Client: The target is a type II secretory pathway protein from Aliiglaciecola, possibly a single domain of it: MVKLLSASADSVIHEVYGARALHAAQSSMERNIKEAFPLTQDGSGSCDSLSTFSFASVPGLQNCLSVSSCTLTTGFVDETTQYYHFESTGICTAGKVTASRTVAVDAIVE

The starting binder is a nanobody, numbered sequentially along its chain: QVQLVETGGGLVQPGGSLRLSCTASGFTFSDSHMTWYRQAPGKQRELVAVIAPGNGLTNYTDSVRGRFTISRDNTKNMVYLQMNSLKPEDTAVYYCNVLDSDSWGQGTQVTVSS

Here is the predicted structure of the unmutated complex.
């Protein structure tokens, strides 16, 4: 009986921190994409980058961080086609429990 | 299973340098982002540096940018952290990891004290 209760509590904690890790990853993915394709189109967009973000000041994500990458490949189909690969990993820790989630987006610009 | 062994910590005076080493196994090292974290007493573990596979892009937390350099050797499955211009606030246990692992080594203590 105690073992079942303890396992159930651990499962709930892992699910909560997994959901937070996903939120951190998704938030960083949005920033990652905006950095590559800024709304202004002023040539300030960037790729071939690796960035990190601490969520310590964000309510609900205080124990979380993210690592995001953007990789640009050109010349795969022709010299004007650009292939972007975005990855963002959210990592949240509570005591001994660590949860991580990775999201990825590919984009083609012709 | 992921295994990580950190070495190279020690006691050093402010302004000094140390080079940390990490031996990694249990995953495809050459395809993985490798990281260094640190944890000071009473604080949460924080990401210090990250290095991408392939093109080797790096990033650092602001407090160490320009002083610390992360590097990797894919032939030896090793990650390094060169720490220069050390400050007392760099005192912590340093850990390496692969980015999305929840397995941790014992870490290596770095103490910067006059």
């Amino acid at each position: 009986m105690v073992k079942l209760l303890s396992a159930s509590a651990d499962s709930v904690i892992h699910e909560v921190y997994g959901a937070r890790a996903l939120h951190a990853a998704q938030s960083s993915m949005e920033r990652n994409i905006k950095e590559a394709f800024p709304l202004t189109q002023d040539g300030s967009g960037s790729c071939d980058s690796l960035s990190t973000f601490s969520f310590a000041s964000v309510p609900g994500l205080q124990n979380c961080l993210s690592v995001s990458s953007c990789t640009l490949t050109t010349g795969f189909v022709d010299e004007t086609t650009q292939y972007y690969h975005f990855e963002s990993t959210g990592i949240c820790t509570a005591g001994k429990v660590t949860a991580s989630r990775t999201v990825a987006v590919d984009a083609i610009v012709e | 299973q992921v295994q990580l062994v950190e070495t190279g910590g020690g006691l050093v005076q402010p302004g000094g340098s140390l080079r940390l080493s990490c031996t990694a196994s249990g995953f495809t090292f050459s395809d993985s982002h490798m990281t260094w974290y640190r944890q000071a007493p009473g604080k949460q573990r924080e990401l210090v540096a990250v290095i991408a596979p392939g093109n080797g892009l790096t990033n650092y937390t602001d407090s160490v940018r320009g002083r610390f350099t992360i590097s990797r050797d894919n032939t030896k499955n090793m990650v390094y952290l060169q720490m220069n211009s050390l400050k007392p606030e760099d005192t912590a246990v340093y850990y390496c990891n692969v980015l999305d692992s929840d397995s941790w080594g014992q870490g290596t203590q770095v103490t910067v004290s006059s």

Which site are we looking at?

Consultant: Mostly a surface of strands, including the target's Leu50, Val67, Ser69, Glu87, Ile91 and Thr98 through Thr102, with helical His14 and loop residues Asp48 and Asn63. Every structure and binding effect here is computed, not measured.

Client: What does V50M do in the binder's CDR2?

Consultant: It is predicted to be deleterious. Neither the starting design nor this variant has a reliable pose, so contacts cannot say why.

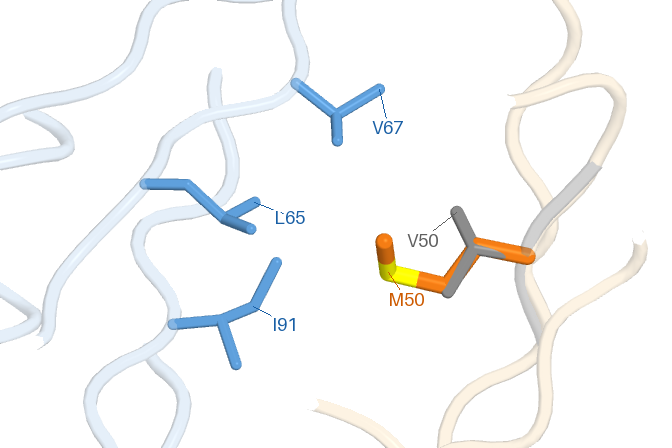
V50M near target Leu65, Val67 and Ile91, with the old side chain gray, the new one orange and target residues blue. In every panel, a dashed line is a polar contact in that particular model; the description keeps to bonds found in a majority of the models.

Client: And L99E+D100T, in CDR3?

Consultant: That pair is also predicted to be deleterious. It trades a hydrophobic side chain for a charge and shifts the acid along the loop, but placement remains uncertain.

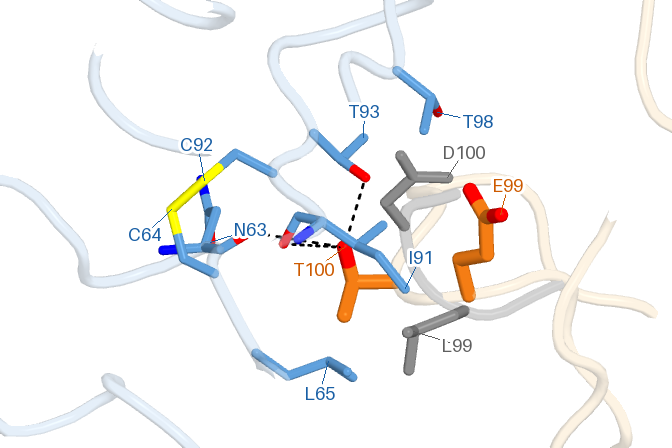
L99E+D100T near target Leu65, Ile91 and Thr98.

Client: What about D100Y+D102S?

Consultant: The predicted effect is deleterious. Two CDR3 acids are removed, with no dependable interface to explain the result.

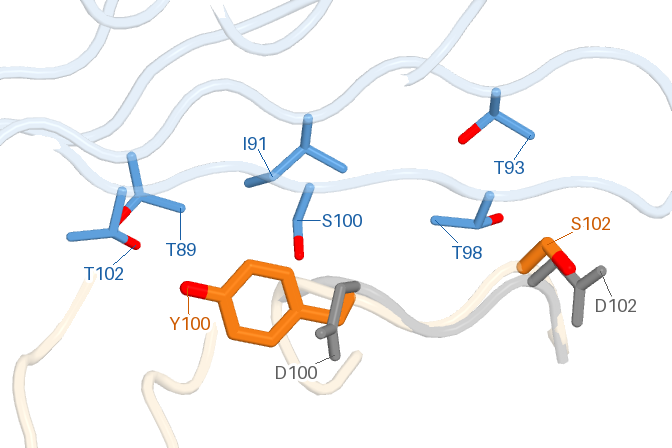
D100Y+D102S near target Thr89, Ser100 and Thr102.

Client: Suppose CDR3 takes L99F+D100F.

Consultant: This is predicted to be deleterious. The two aromatic rings add hydrophobic bulk without settling the pose.

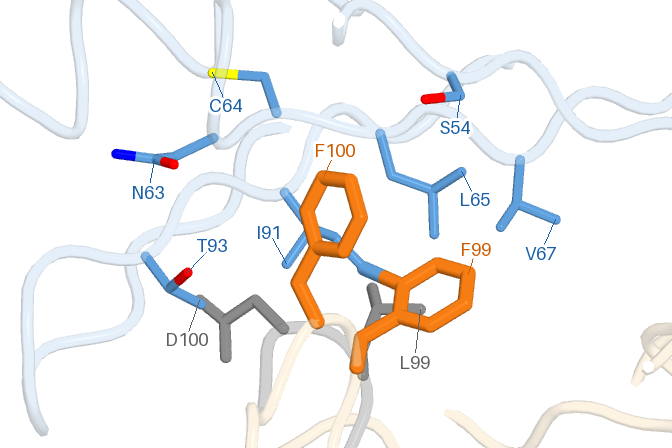
L99F+D100F near target Leu65, Val67 and Ile91.

Client: How does L57I+L99E fare?

Consultant: It comes out as deleterious in the prediction, again without a trustworthy pose. Both pairs containing Glu99 do poorly, though neither isolates it.

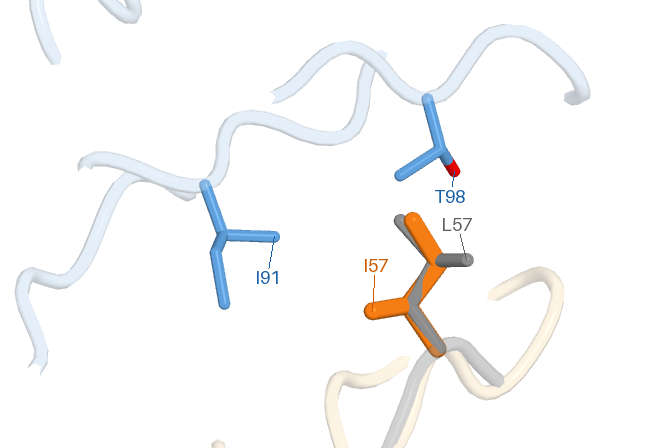
L57I near target Ile91 and Thr98.

Client: And I51F+N59G, within CDR2?

Consultant: Enlarging one side chain and deleting the other is predicted to be deleterious. There are no firm contacts to interpret.

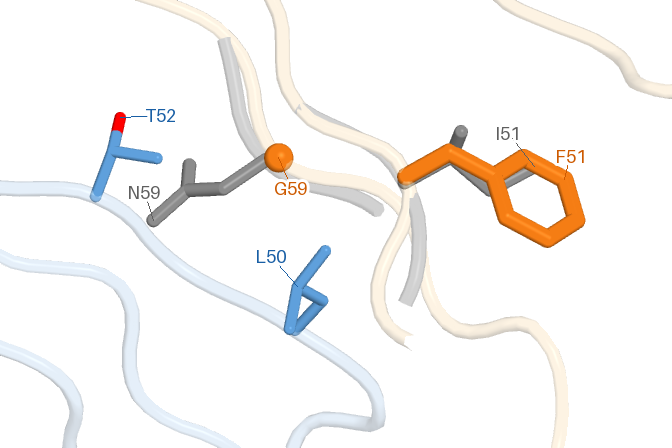
I51F+N59G near target Leu50 and Thr52.

Client: What about N55G+L99I?

Consultant: That step is predicted to be neutral. CDR2 loses an amide and CDR3 stays hydrophobic, while the binder's placement is still unresolved.

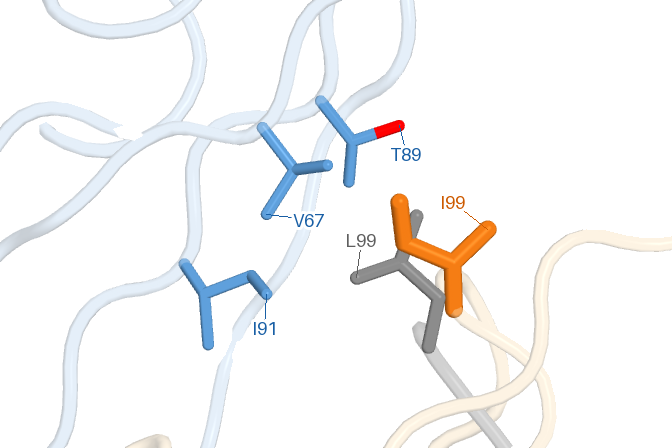
L99I near target Val67, Thr89 and Ile91.

Client: And D100A+D102P?

Consultant: Neutral is the prediction here too, with no convincing pose after removing both acids. The starting design remains the current lead.

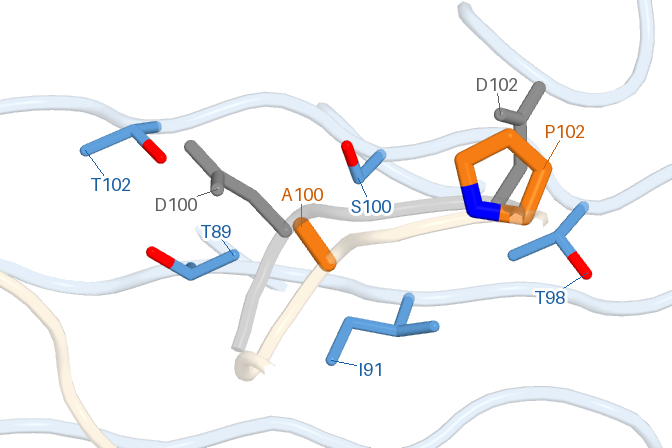
D100A+D102P near target Thr89, Thr98 and Ser100.

Client: What does D102E do alone?

Consultant: It is predicted to be beneficial, and becomes the current lead. A credible pose now appears, in which the binder's Glu102 rests against target Ala99, hydrogen-bonds to the backbone of Ser100 and forms a salt bridge with Arg101. Aspartate carries the same charge, so the extra methylene probably supplies the reach these contacts require.

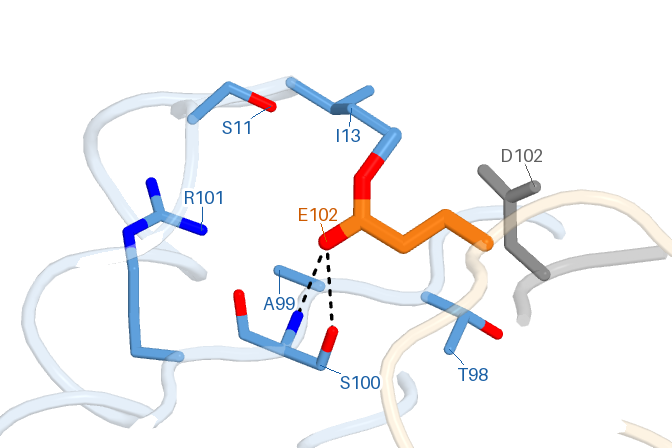
D102E near target Ala99, Ser100 and Arg101.

Client: From there, what about E102L?

Consultant: It is predicted to be strongly deleterious, and the pose becomes unreliable. Leucine might cover target Ala99, but its side chain can make neither hydrogen bonds nor a salt bridge, suggesting that size alone is insufficient.

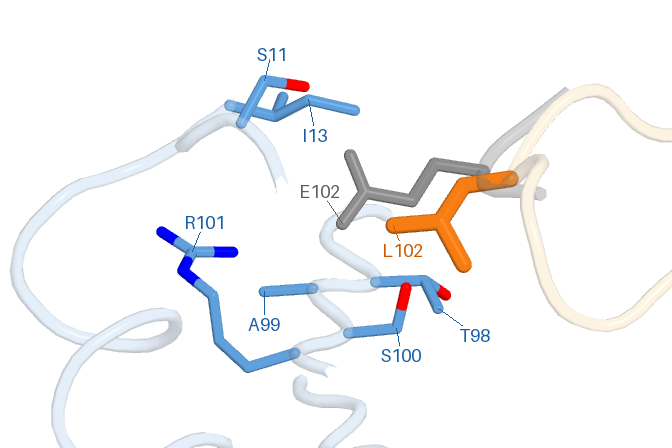
E102L near target Ala99, Ser100 and Arg101.

Client: How about I51V+L57D?

Consultant: The pair is predicted to be neutral and is not kept. The binder's Ile51 only grazes target Leu50, and valine makes no lasting contact. Leu57 lies against target Asp48 and Ser49, whereas Asp57 hydrogen-bonds to Ser49. The binder's Val50 also loses its packing on target Val67, so the new bond may simply offset lost packing.

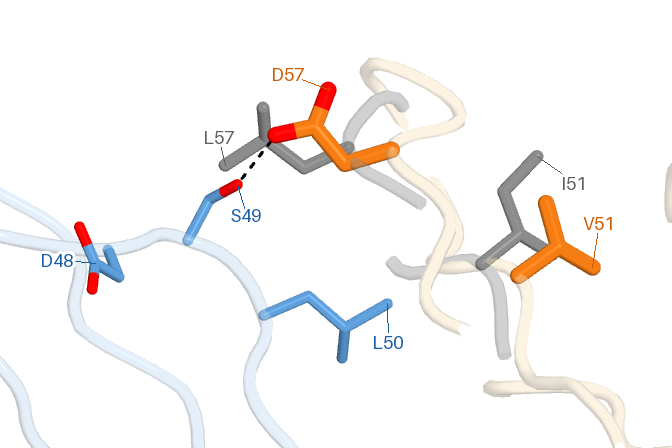
I51V+L57D near target Asp48, Ser49 and Leu50.

Client: And N59Y+D100E?

Consultant: A strongly deleterious effect is predicted, with no secure pose. In the current lead, the binder's Asn59 touches target Leu50 and hydrogen-bonds to its backbone, while Asp100 makes a backbone hydrogen bond to target Ser100. Tyrosine may be too bulky for the amide's place, but the mutations cannot be separated.

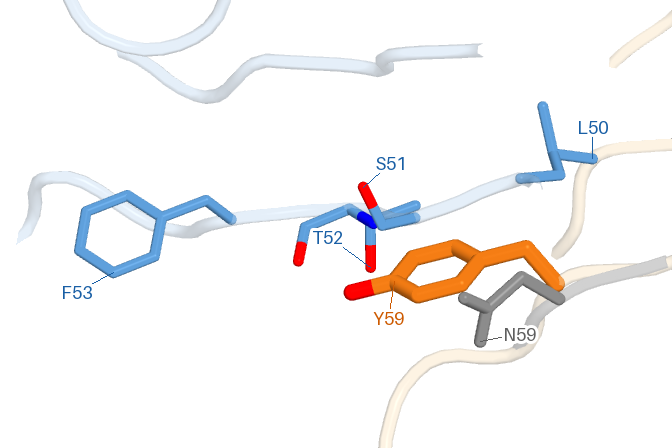
N59Y near target Leu50, Ser51 and Thr52.

Client: What happens with L57N+N59L?

Consultant: This swap is predicted to be strongly deleterious as well, leaving placement in doubt. It puts an amide where leucine meets target Asp48 and Ser49, and a hydrocarbon where asparagine bonds to the Leu50 backbone. Either mismatch could be responsible.

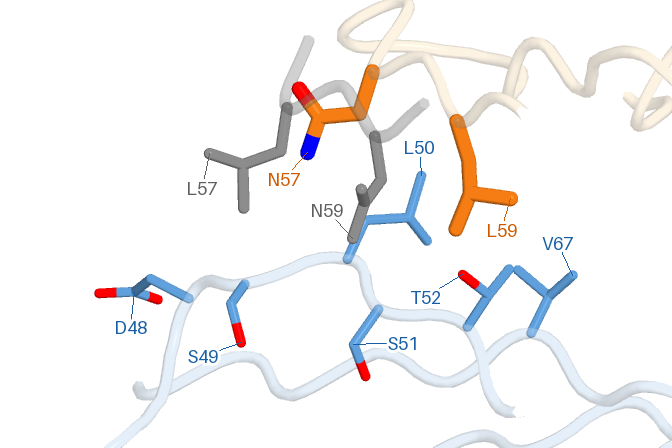
L57N+N59L near target Asp48, Ser49 and Leu50.

Client: What about E102P?

Consultant: Proline is predicted to be deleterious, and the pose is no longer dependable. It constrains the backbone and lacks the carboxylate that pairs with target Arg101, consistent with this position favoring a long, polar side chain.

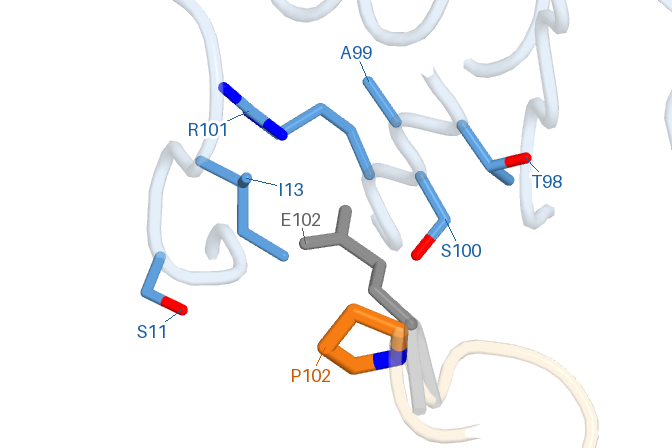
E102P near target Ala99, Ser100 and Arg101.

Client: And V50T?

Consultant: That mutation is predicted to be strongly deleterious. The binder's Val50 nestles against target Leu50 and Val67, while threonine yields no reliable pose. Their shapes are nearly identical, so the likely cost is placing a hydroxyl on a hydrophobic patch. Methionine's earlier showing hints that shape matters too.

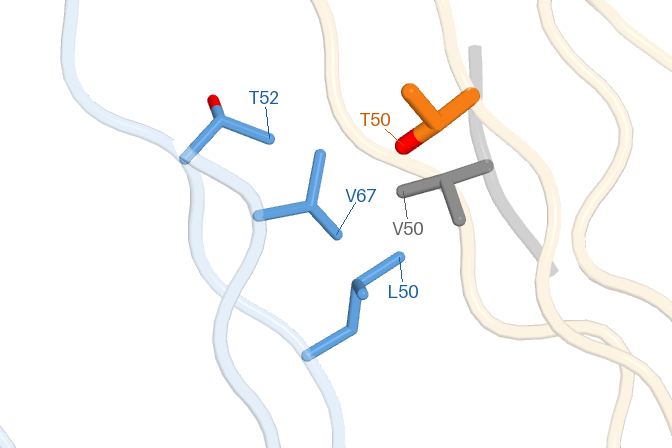
V50T near target Leu50, Thr52 and Val67.

Client: How does H33K+D100I fare?

Consultant: It is predicted to be strongly beneficial, giving a new current lead. In CDR1, His33 only brushes target Leu50, Ser69 and Glu87. Lys33 packs against Leu50, hydrogen-bonds to Ser69 and forms a salt bridge with Glu87, as suits a long hydrocarbon stem with a positive tip. Ile100 loses the backbone bond to target Ser100 and lightly touches Thr89, Ser100 and Thr102. The binder's Leu57 also gains packing on target Leu50. The contacts point toward lysine, but the gain belongs to the pair.

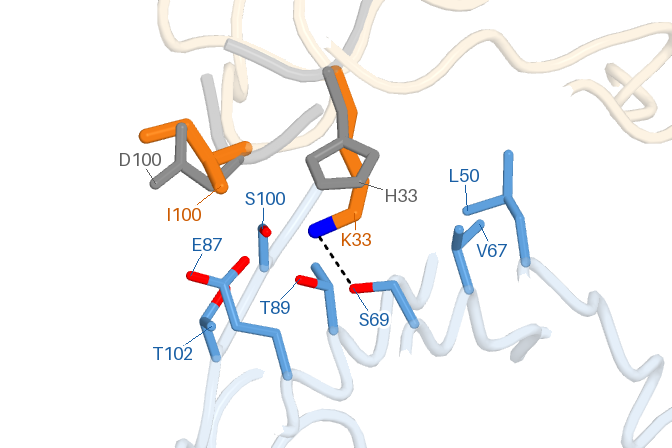
H33K+D100I near target Leu50, Ser69, Glu87 and Ser100.

Client: Next, A52W+N55R?

Consultant: The prediction is strongly deleterious, with no trustworthy pose. The binder's Ala52 just reaches target Leu50, and Asn55 skims Asp48 and Thr71. Much larger side chains may crowd this edge, even though arginine could in principle pair with Asp48.

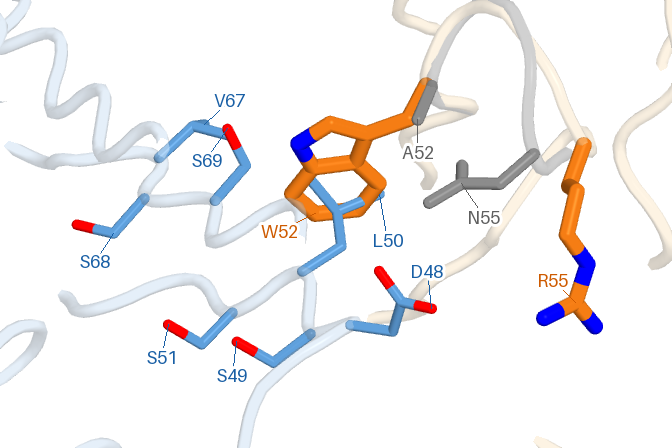
A52W+N55R near target Asp48, Ser49 and Leu50.

Client: And N55G+S101G?

Consultant: This step is predicted to be beneficial and becomes the current lead. Gly55 gives up asparagine's faint contacts, while Gly101 grazes target Thr98 just as serine does. The gains lie nearby: the binder's Ile100 makes a backbone hydrogen bond to target Ser100, and Glu102 adds a hydrogen bond to that same serine. Glycine's flexibility may let the loops settle, though neither mutation is tested alone.

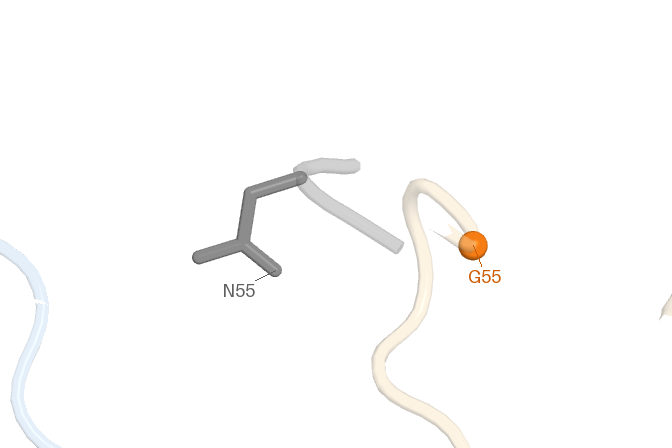
Close-up of N55G, with no target residue near enough to be drawn.

Client: What about V50Y+L57N?

Consultant: Together they are predicted to be strongly deleterious, and the pose becomes uncertain. The binder's Val50 sits against target Leu50 and Val67, and its Leu57 against Asp48, Ser49 and Leu50. A bulky ring and a polar amide plausibly disrupt that shared packing.

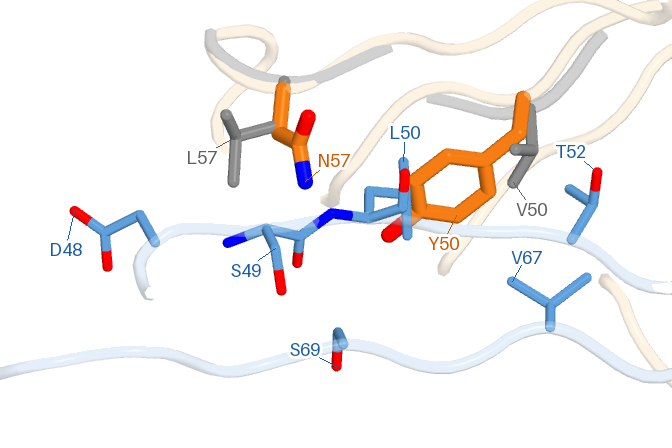
V50Y+L57N near target Asp48, Leu50 and Val67.

Client: Which design is best overall?

Consultant: The one carrying H33K+N55G+D100I+S101G+D102E, which is predicted to be far better than the start and has a confidently modelled interface: QVQLVETGGGLVQPGGSLRLSCTASGFTFSDSKMTWYRQAPGKQRELVAVIAPGGGLTNYTDSVRGRFTISRDNTKNMVYLQMNSLKPEDTAVYYCNVLIGESWGQGTQVTVSS

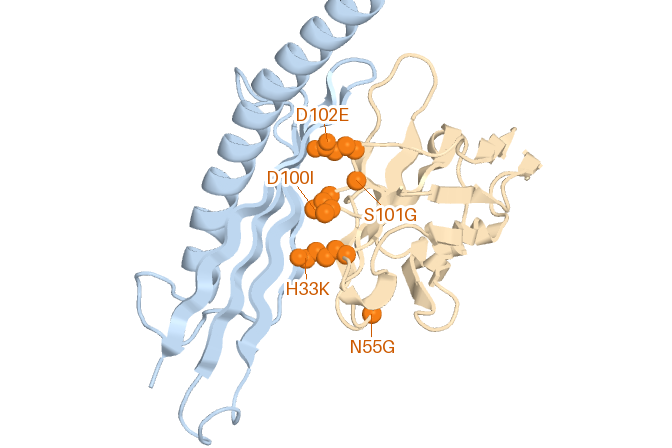
The final complex, with the target pale blue, the binder pale orange and side chains that differ from the start as orange spheres.

Client: So what does this target want from a binder?

Consultant: The predictions favor hydrophobic packing flanked by polar side chains with enough reach. The binder's Val50 and Leu57 cover target Leu50, with Val50 also meeting Val67, and Leu99 lies against target Val67, Thr89 and Ile91. A long positive side chain at binder position 33 reaches target Ser69 and Glu87, and a small amide at 59 bonds to the Leu50 backbone.

At binder position 102 they favor glutamate. In the final model it hydrogen-bonds to target His14 and Ser100 and packs against His14, Thr98 and Ala99. The earlier Arg101 salt bridge is absent, so that pairing may be dispensable. Ile100 contributes a backbone bond, and glycines at 55 and 101 are favored together. The framework helps too, with Gln44 bonding to target Asn63, Leu47 resting on Thr52 and Leu65, and Trp104 bonding to Thr98.

The predictions argue against polar or larger residues at binder position 50, and against shortening Glu102 or making it nonpolar. More tentatively, since the evidence comes from pairs, they disfavor bulk at 52 and 55, replacing Asn59, asparagine at 57 and an acid at 99.